The target is ribonuclease P protein component 4 from Candidatus Micrarchaeota, a subunit of the enzyme that trims the 5′ leader from precursor tRNA.

Target sequence: MDSRRKNIIKSSVSSSIEKLLNQSRTAYSDGNLTRSIRYVRMAFELLKKHKVKLPAELKNSFCRKCCLIWIPDKTLKIKFDTKNNCLRVVCNCGYSKRL

The binder is a nanobody, numbered sequentially along its chain rather than by an antibody scheme.

Starting binder: DVQLVESGGGSVQAGGSLRLSCAASGRISSFKYMAWFRQAPGKEREFVVAIDVARGWASYADSVKGRFTISVDNAKDTVYLQMNSLKPEDTAVYYCAAVRLDPSGRIQYFYWGLGTQVTVSS

In silico complex, binder last:
Amino acid sequence: MDSRRKNIIKSSVSSSIEKLLNQSRTAYSDGNLTRSIRYVRMAFELLKKHKVKLPAELKNSFCRKCCLIWIPDKTLKIKFDTKNNCLRVVCNCGYSKRL
Amino acid sequence: DVQLVESGGGSVQAGGSLRLSCAASGRISSFKYMAWFRQAPGKEREFVVAIDVARGWASYADSVKGRFTISVDNAKDTVYLQMNSLKPEDTAVYYCAAVRLDPSGRIQYFYWGLGTQVTVSS
């Protein structure tokens, strides 16, 4: 398989991941947390299976620990870390990530 | 490269309202977040609010939640901060900020505006 075909496959998988994350957001807003988490798990499995490198928008869309979709002030808080002069995102489950 | 210009600051009595604007010289849709910070004399710069530009979702500091509202006008490349029920403790220089992430999800650029003074009298 040449590198051009591998790149096309990874691009298609990245598009599928984005669609699943959008479906997760819709399920969350509809009150269906179980379905929301399932969509994130599906997206994460595709990411791991195909070793896709996510763009920043997608990397910051969900928690890799608990698979919660990240929505500011609902499932995620954005904080400024004054000691390190940086932004952090903090999941409701407690997982934290420096930006 | 990108310039942020705040306006709308001024003096107001406690309980009053002000609306800050932040005009960007480039497309705000190119940023992941836009944010407001503030710095009172003798204090560290503190986070007020950030908004996910693409989604319109915001995260507020506890001290302003329910009183302040951030909004985005993509057509004008402008971000607003509506400040209601102002308190003397809100007195500070308010800074607009814009954040662009690199492909790995880390801050590539963090742009600051020049600041606008807000003074709330008791």
């Amino acid at each position: 398989m040449d590198s051009r075909r591998k790149n096309i496959i990874k691009s298609s998988v990245s598009s599928s991941i984005e669609k699943l994350l959008n479906q997760s957001r819709t399920a969350y807003s509809d009150g269906n947390l179980t379905r929301s988490i399932r969509y994130v798990r599906m997206a994460f499995e595709l990411l791991k299976k195909h070793k896709v490198k996510l763009p920043a928008e997608l990397k910051n869309s969900f928690c890799r620990k608990c698979c919660l979709i990240w929505i500011p002030d609902k499932t995620l808080k954005i904080k400024f870390d004054t000691k390190n002069n940086c932004l952090r995102v903090v999941c409701n489950c407690g997982y934290s990530k420096r930006l | 490269d990108v310039q942020l210009v705040e306006s709308g600051g001024g003096s107001v009595q406690a309980g009053g309202s002000l609306r800050l604007s932040c005009a960007a010289s480039g497309r705000i849709s190119s940023f992941k977040y836009m944010a407001w910070f503030r710095q009172a004399p003798g204090k560290e710069r503190e986070f007020v609010v950030a908004i996910d530009v693409a989604r319109g979702w915001a995260s507020y500091a506890d001290s302003v939640k329910g009183r302040f509202t951030i909004s985005v006008d993509n057509a004008k490349d402008t971000v607003y901060l509506q400040m209601n029920s102002l308190k003397p403790e809100d007195t500070a220089v308010y800074y607009c900020a814009a954040v662009r992430l690199d492909p790995s999800g880390r801050i590539q650029y963090f742009y600051w505006g020049l600041g606008t003074q807000v003074t709330v009298s008791s």

The site centers on hydrophobic target residues: I78, F80 and L87 on strands, and L99 at the chain's end. Beside them lie the target's I71–P72–D73 loop and the charged helix residues R25 and E57. The nanobody meets this surface with all three CDR loops and with framework residues F37 and F47.

Every structure and binding effect here is a computational prediction, and none was measured. Each variant is built on, and compared with, the best design so far, called the template. All mutations are in the binder.

## Variant 1: I107G

Were the binder to take on I107G, the predicted result would be improved binding. In CDR3, I107 rests against target L87 and L99, whereas glycine only grazes target R98. The pose shifts: binder Y33 and F47 now reach target L87, and binder Q108 meets target C86. In exchange, binder R55 loses its salt bridge to target E57, and binder W57 leaves target R25 and I71.

Removing a branched side chain may let the loop settle differently and admit other residues to the hydrophobic patch. I107G joins the template.

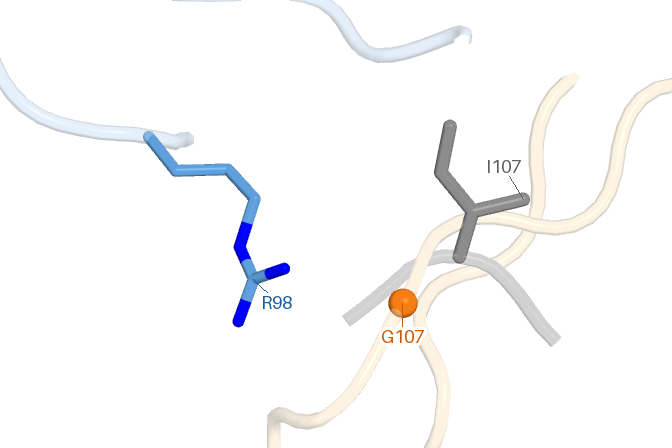
I107G near target R98, with the old binder laid onto the new pose, the old side chain in gray, the new in orange and target residues in blue. The close-ups each come from a single predicted structure, whose polar contacts are dashed; the description keeps to bonds found in a majority of the models.

## Variant 2: F110P

The computed affinity of the F110P variant comes out far behind the template's. CDR3 residue F110 lies against target F80 and C86, and with proline there the binder has no reliable placement. Proline removes the aromatic face and constrains the backbone, and either could undermine this contact. F110 stays.

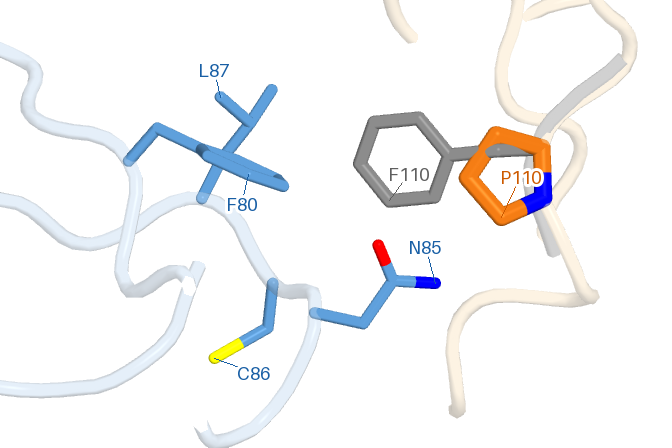
F110P laid onto the template's pose, beside target F80, N85, C86 and L87.

## Variant 3: A54S/R55H

A54S/R55H is expected to make the nanobody a tighter binder. Both positions are in CDR2, and 54 makes no lasting target contact as alanine or serine. R55 only brushes target E57, while histidine sits against that glutamate and hydrogen-bonds to it.

A compact imidazole may hold this bond more steadily than a long, flexible arginine, though serine could also help by shaping the loop. The mutations are not separated, and both are carried forward.

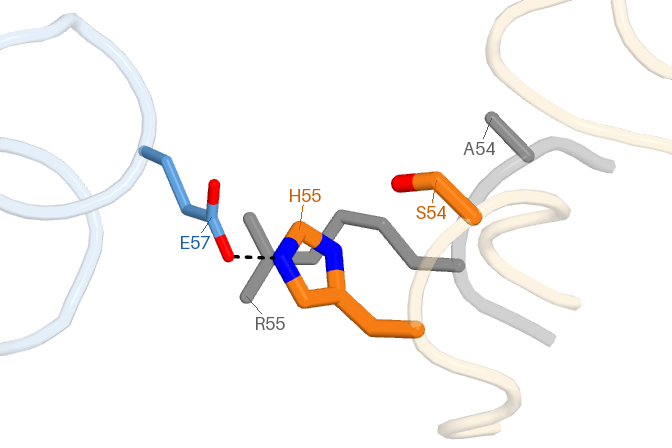
R55H and A54S, with target E57.

## Variant 4: S59L/F110R

With S59L/F110R, the nanobody is predicted to bind much more loosely. In CDR2, S59 hydrogen-bonds to target D73 and the backbone of target I78, and also touches the I78 side chain. Binder F110 covers target F80, C86 and L87.

The variant finds no dependable pose. Leucine cannot make serine's hydrogen bonds, and arginine brings charge to a nonpolar patch, so either could be responsible. The template stands.

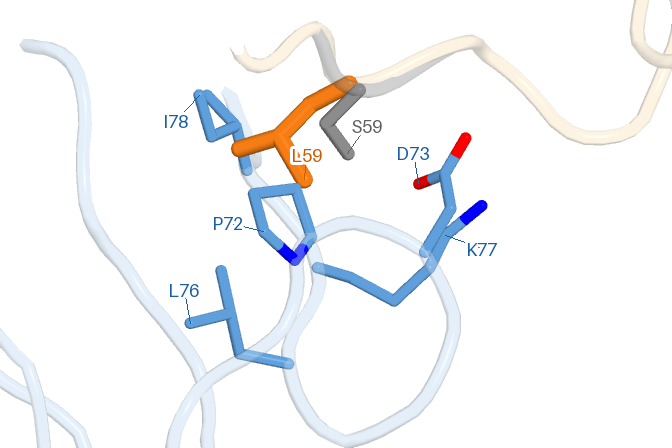
S59L laid onto the template's pose, among target P72, D73, L76, K77 and I78.

## Variant 5: Y33Q/G107P

Introducing Y33Q/G107P would bring a large loss of modelled binding. Y33, in CDR1, leans on target L87 and L99, while binder G107 skims target R98. No convincing complex emerges after the change. Glutamine offers the leucines less nonpolar surface, and proline may forbid a CDR3 shape that glycine allows. Neither is kept.

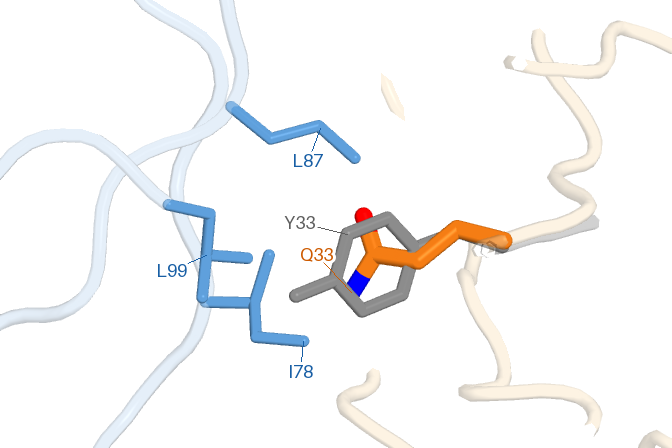
Y33Q laid onto the template's pose, with target I78, L87 and L99.

## Variant 6: S59H/Q108M

Set against the template, S59H/Q108M falls far behind in predicted affinity. CDR3 residue Q108 nestles against target C86 and L87 and hydrogen-bonds to the backbone of target L87 and L99. Methionine is similar in size but lacks the amide, while histidine puts a ring where binder S59 bonds to target D73 and I78.

The binder's position becomes uncertain, plausibly because polar anchors in both loops are disturbed. The pair is dropped.

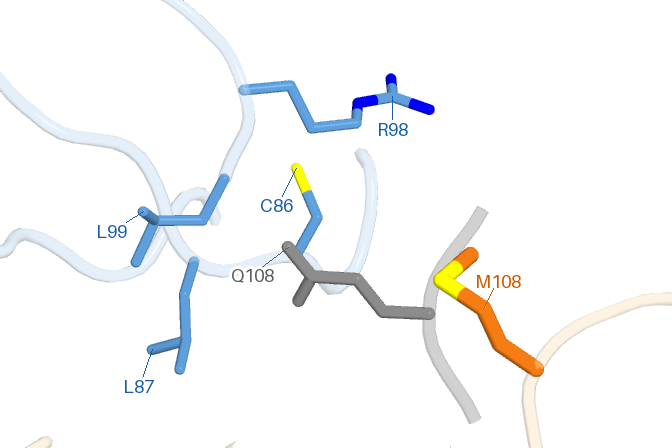
Q108M laid onto the template's pose, with target C86, L87, R98 and L99.

## Variant 7: F110L

F110L likely loosens binding, according to the prediction. Where phenylalanine covers target F80, C86 and L87, leucine makes only glancing contact with target F80 and N85. Elsewhere, binder Y33 trades target L87 for I78, binder W57 gains target I71, and binder K65 lets go of target D73.

Leucine preserves a bound pose, unlike proline, but hydrophobicity alone seems insufficient. The patch appears to need the reach and flat face of a ring, so F110 remains.

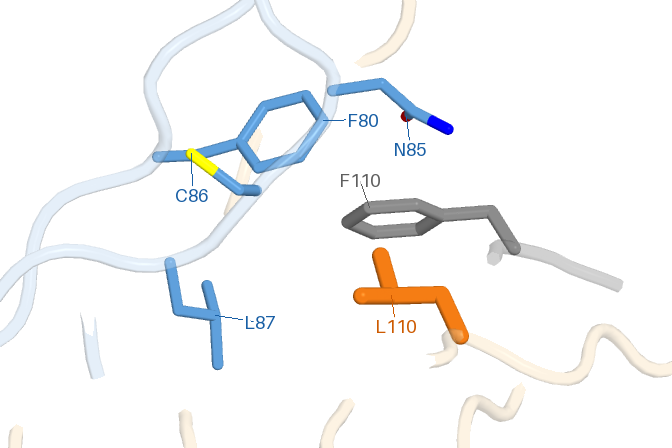
F110L beside target F80, N85, C86 and L87.

## Variant 8: Y33F/A50R

For Y33F/A50R, the calculation points to much looser binding, with no trustworthy pose. Y33F keeps the ring that meets target L87 and L99 and removes only its hydroxyl. A50R is more drastic, replacing a CDR2 methyl group against target I78 with a long, charged chain. Crowding and burial of charge are plausible causes, although the pairing leaves this unproven. Both are discarded.

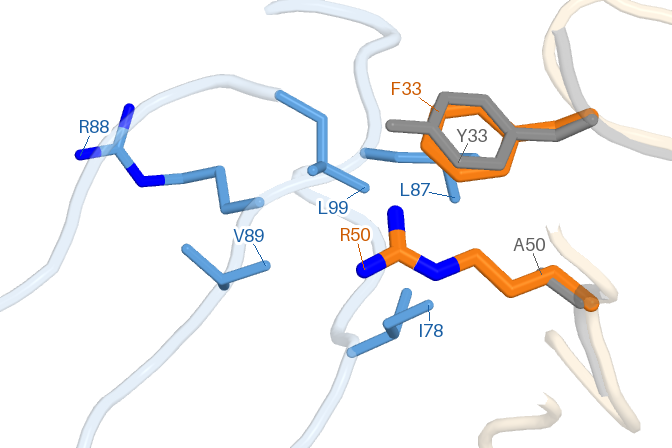
A50R and Y33F laid onto the template's pose, with target I78, L87, R88, V89 and L99.

## Variant 9: Y33F/L101W

If the binder carried Y33F/L101W, its predicted binding would weaken. F33 keeps tyrosine's contacts with target L87 and L99 and adds I78. In CDR3, L101 just reaches target L99, whereas tryptophan lies against target A56.

These contacts do not explain the loss. The surviving pose does show that F33 can be accommodated, which casts more suspicion on A50R in the preceding variant. The template is unchanged.

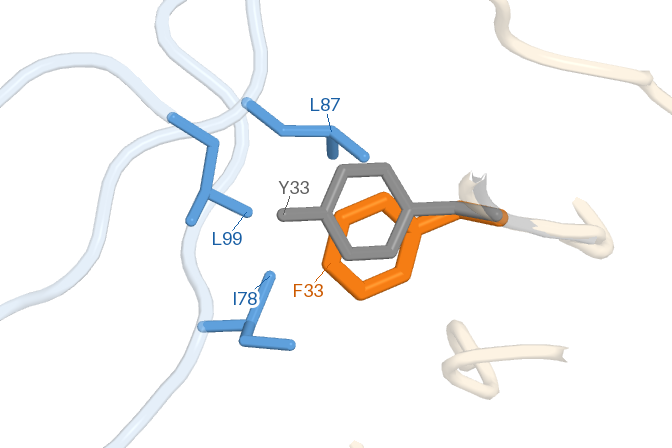
Y33F with target I78, L87 and L99.

## Variant 10: S59N/R106I

The S59N/R106I variant trails the template by a wide margin in computed affinity, and its placement is unreliable. Asparagine is polar but longer than serine, so it may miss the geometry needed at target D73 and I78. CDR3 residue R106 bonds to target R98 through its own backbone. Isoleucine could in principle do the same, but its branching might alter the loop. Neither mutation is retained.

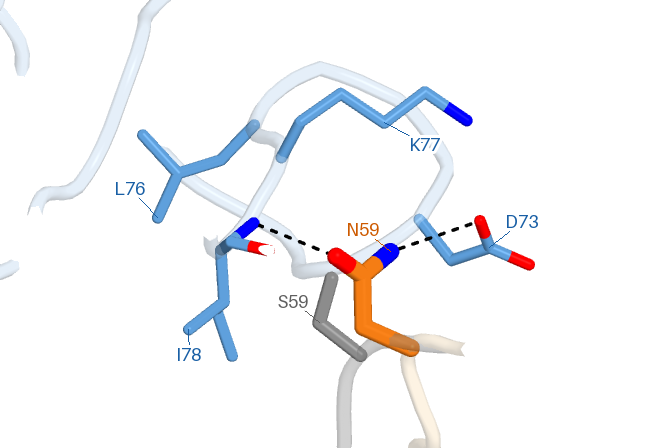
S59N with target D73, L76, K77 and I78.

## Variant 11: S59K

S59K is expected to yield a far looser binder. Lysine might seem a natural partner for target D73, yet no well-defined complex forms. This single mutation shows that changing position 59 can be enough to disrupt the modelled interface.

Serine's short hydroxyl side chain bridges target D73 and the I78 backbone at close range. Lysine probably overshoots, and it brings positive charge near target K77. S59 stays.

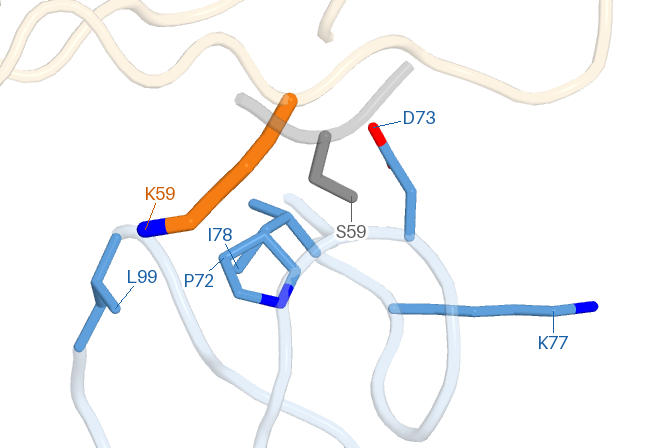
S59K with target P72, D73, K77, I78 and L99.

## Variant 12: W57M/S59M

With W57M/S59M in CDR2, the model has the nanobody binding more loosely. Binder W57 touches target P72 and I78, and M57 keeps only P72. M59 spreads over target P72, I78 and L99 but forfeits serine's hydrogen bonds. Binder F110 gains target N85, while binder Y33, F47 and A50 lose target L87, F80 and I78, respectively.

A flexible, uncharged chain can thus fit at 59, but apparently at the expense of neighboring contacts. W57M may share the cost, and neither is adopted.

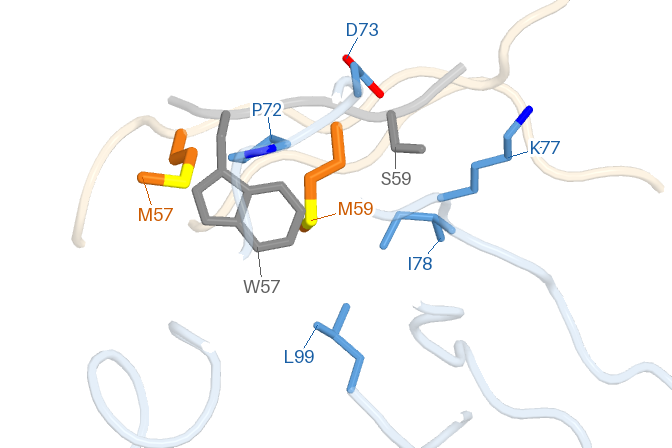
S59M and W57M with target P72, D73, K77, I78 and L99.

## Variant 13: A58M/Q108M

Adopting A58M/Q108M would sharply reduce predicted binding. A58, in CDR2, lies at the fringe of target P72 and D73, where a longer chain might disturb the loop. Methionine at binder 108 again removes the amide that can bond to the backbone of target L87 and L99.

No credible pose results. Both variants containing Q108M behave this way, which suggests that the glutamine matters, although each has a second mutation. The template is retained.

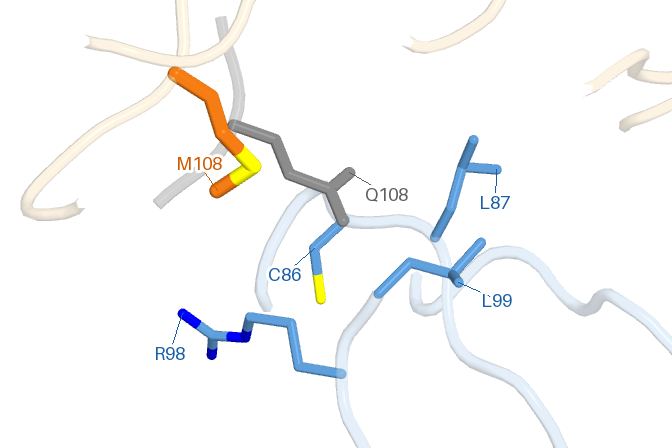
Q108M laid onto the template's pose, beside target C86, L87, R98 and L99.

## Variant 14: W57V

In modelled affinity, W57V comes out behind the template. Valine holds on to target P72 but, unlike tryptophan, does not reach target I78. Binder Y33 picks up I78, while binder K65 loses its hydrogen bond to the target D73 backbone and binder R106 loses its bond to target R98.

The cost may lie in these wider adjustments as much as in the smaller side chain. W57V is set aside.

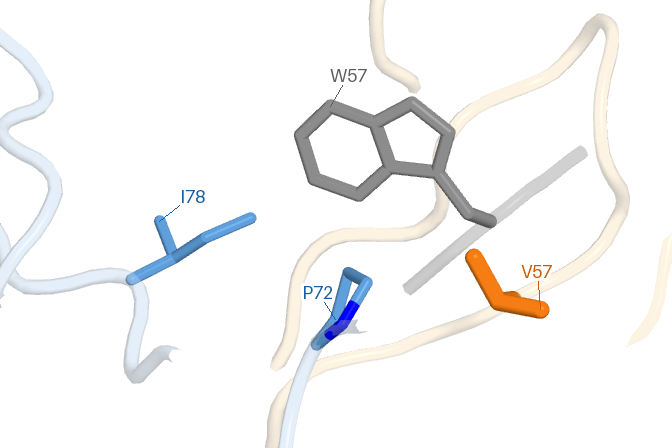
W57V with target P72 and I78.

## Variant 15: S59L/L101V

S59L/L101V likely makes a much looser binder, and the prediction gives it no settled pose. Shortening binder L101 affects only a marginal contact with target L99, whereas leucine at 59 removes the hydroxyl that bonds to target D73 and I78. Given the other substitutions at 59, S59L is the likelier cause. Neither goes forward.

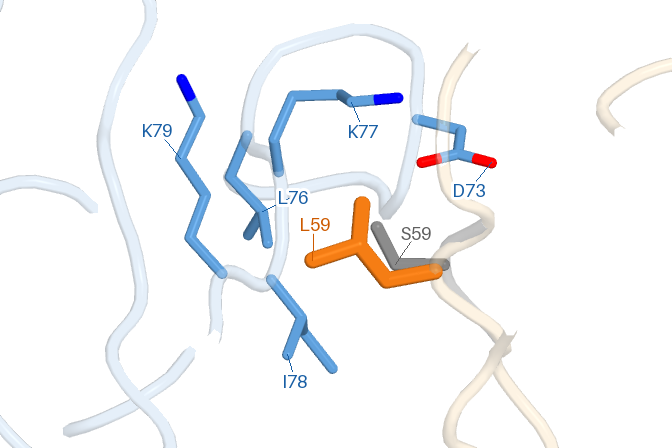
S59L laid onto the template's pose, with target D73, L76, K77, I78 and K79.

## Variant 16: K32H/W57N

With K32H/W57N, the nanobody is predicted to bind much more tightly. In CDR1, K32 has no stable target contact, and histidine lightly touches target E57. Binder N57 sits against target I71 and P72, where tryptophan met P72 and I78. Binder Y33 moves from target L87 to I78, and binder H55 comes against target R25. Binder K65 exchanges its earlier contacts with target D73 for a salt bridge.

Since valine and methionine at 57 bring no gain, shrinking the side chain is not a sufficient explanation. A compact polar amide may suit the edge of this target loop, but H32 could equally contribute. Both enter the template.

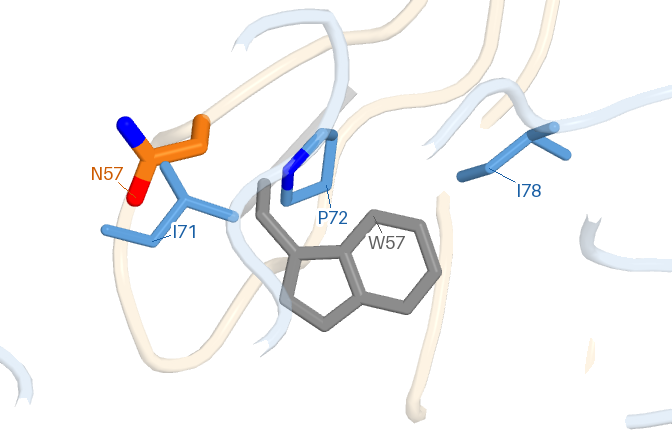
W57N with target I71, P72 and I78.

## Variant 17: V53I/V99I

Were the binder to take on V53I/V99I, predicted binding would be essentially unchanged. Position 53, in CDR2, makes no steady contact with either side chain. Binder position 99, in CDR3, meets target L87 as valine or isoleucine. The extra carbons apparently find nothing new to cover, and the template stays.

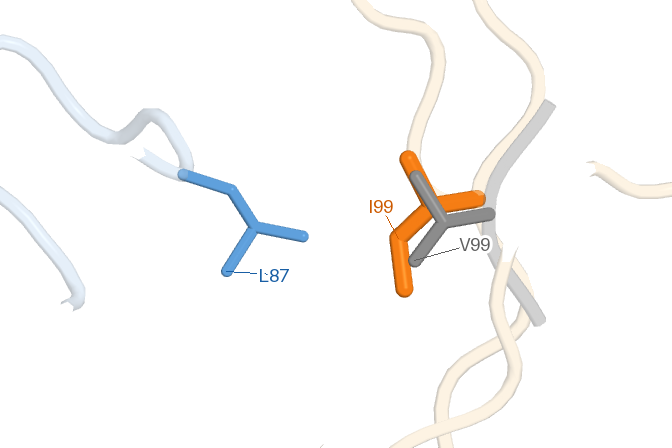
V99I beside target L87.

## The resulting design

The best design overall is variant 16, which carries K32H/A54S/R55H/W57N/I107G. It is predicted to bind far better than the starting nanobody, with a confidently modelled interface.

Final binder: DVQLVESGGGSVQAGGSLRLSCAASGRISSFHYMAWFRQAPGKEREFVVAIDVSHGNASYADSVKGRFTISVDNAKDTVYLQMNSLKPEDTAVYYCAAVRLDPSGRGQYFYWGLGTQVTVSS

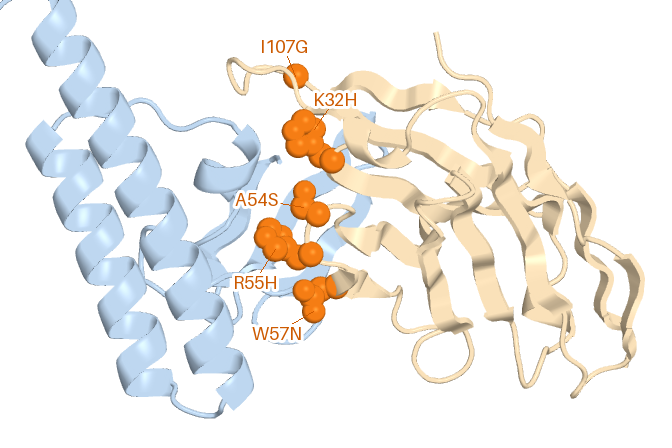
The whole final complex, with the target in pale blue, the binder in pale orange and the side chains that differ from the start as orange spheres.

## What this target wants

The predictions favor nonpolar cover for target I78, F80, L87 and L99, supplied by binder Y33, F37, F47, A50, V99 and F110. An aromatic ring is preferred at 110 and probably a small residue at 50. Glycine does better than isoleucine at 107, apparently by letting CDR3 and its neighbors fit the patch.

They also favor precisely placed polar groups. Binder S59 bridges target D73 and the I78 backbone, and every variant replacing it fares worse. Binder Q108 bonds to the backbone of target L87 and L99, and is probably best kept.

At the rim, the favored residues are binder H55, which ends up hydrogen-bonded to target R25, and N57 against target I71 and P72, introduced alongside S54 and H32, respectively. Framework D62 and K65 add salt bridges to target K77 and D73.

The predictions argue against larger side chains at 59, proline or leucine at 110, and valine at 57. Less certainly, they discourage arginine at 50 or 110 and methionine at 108.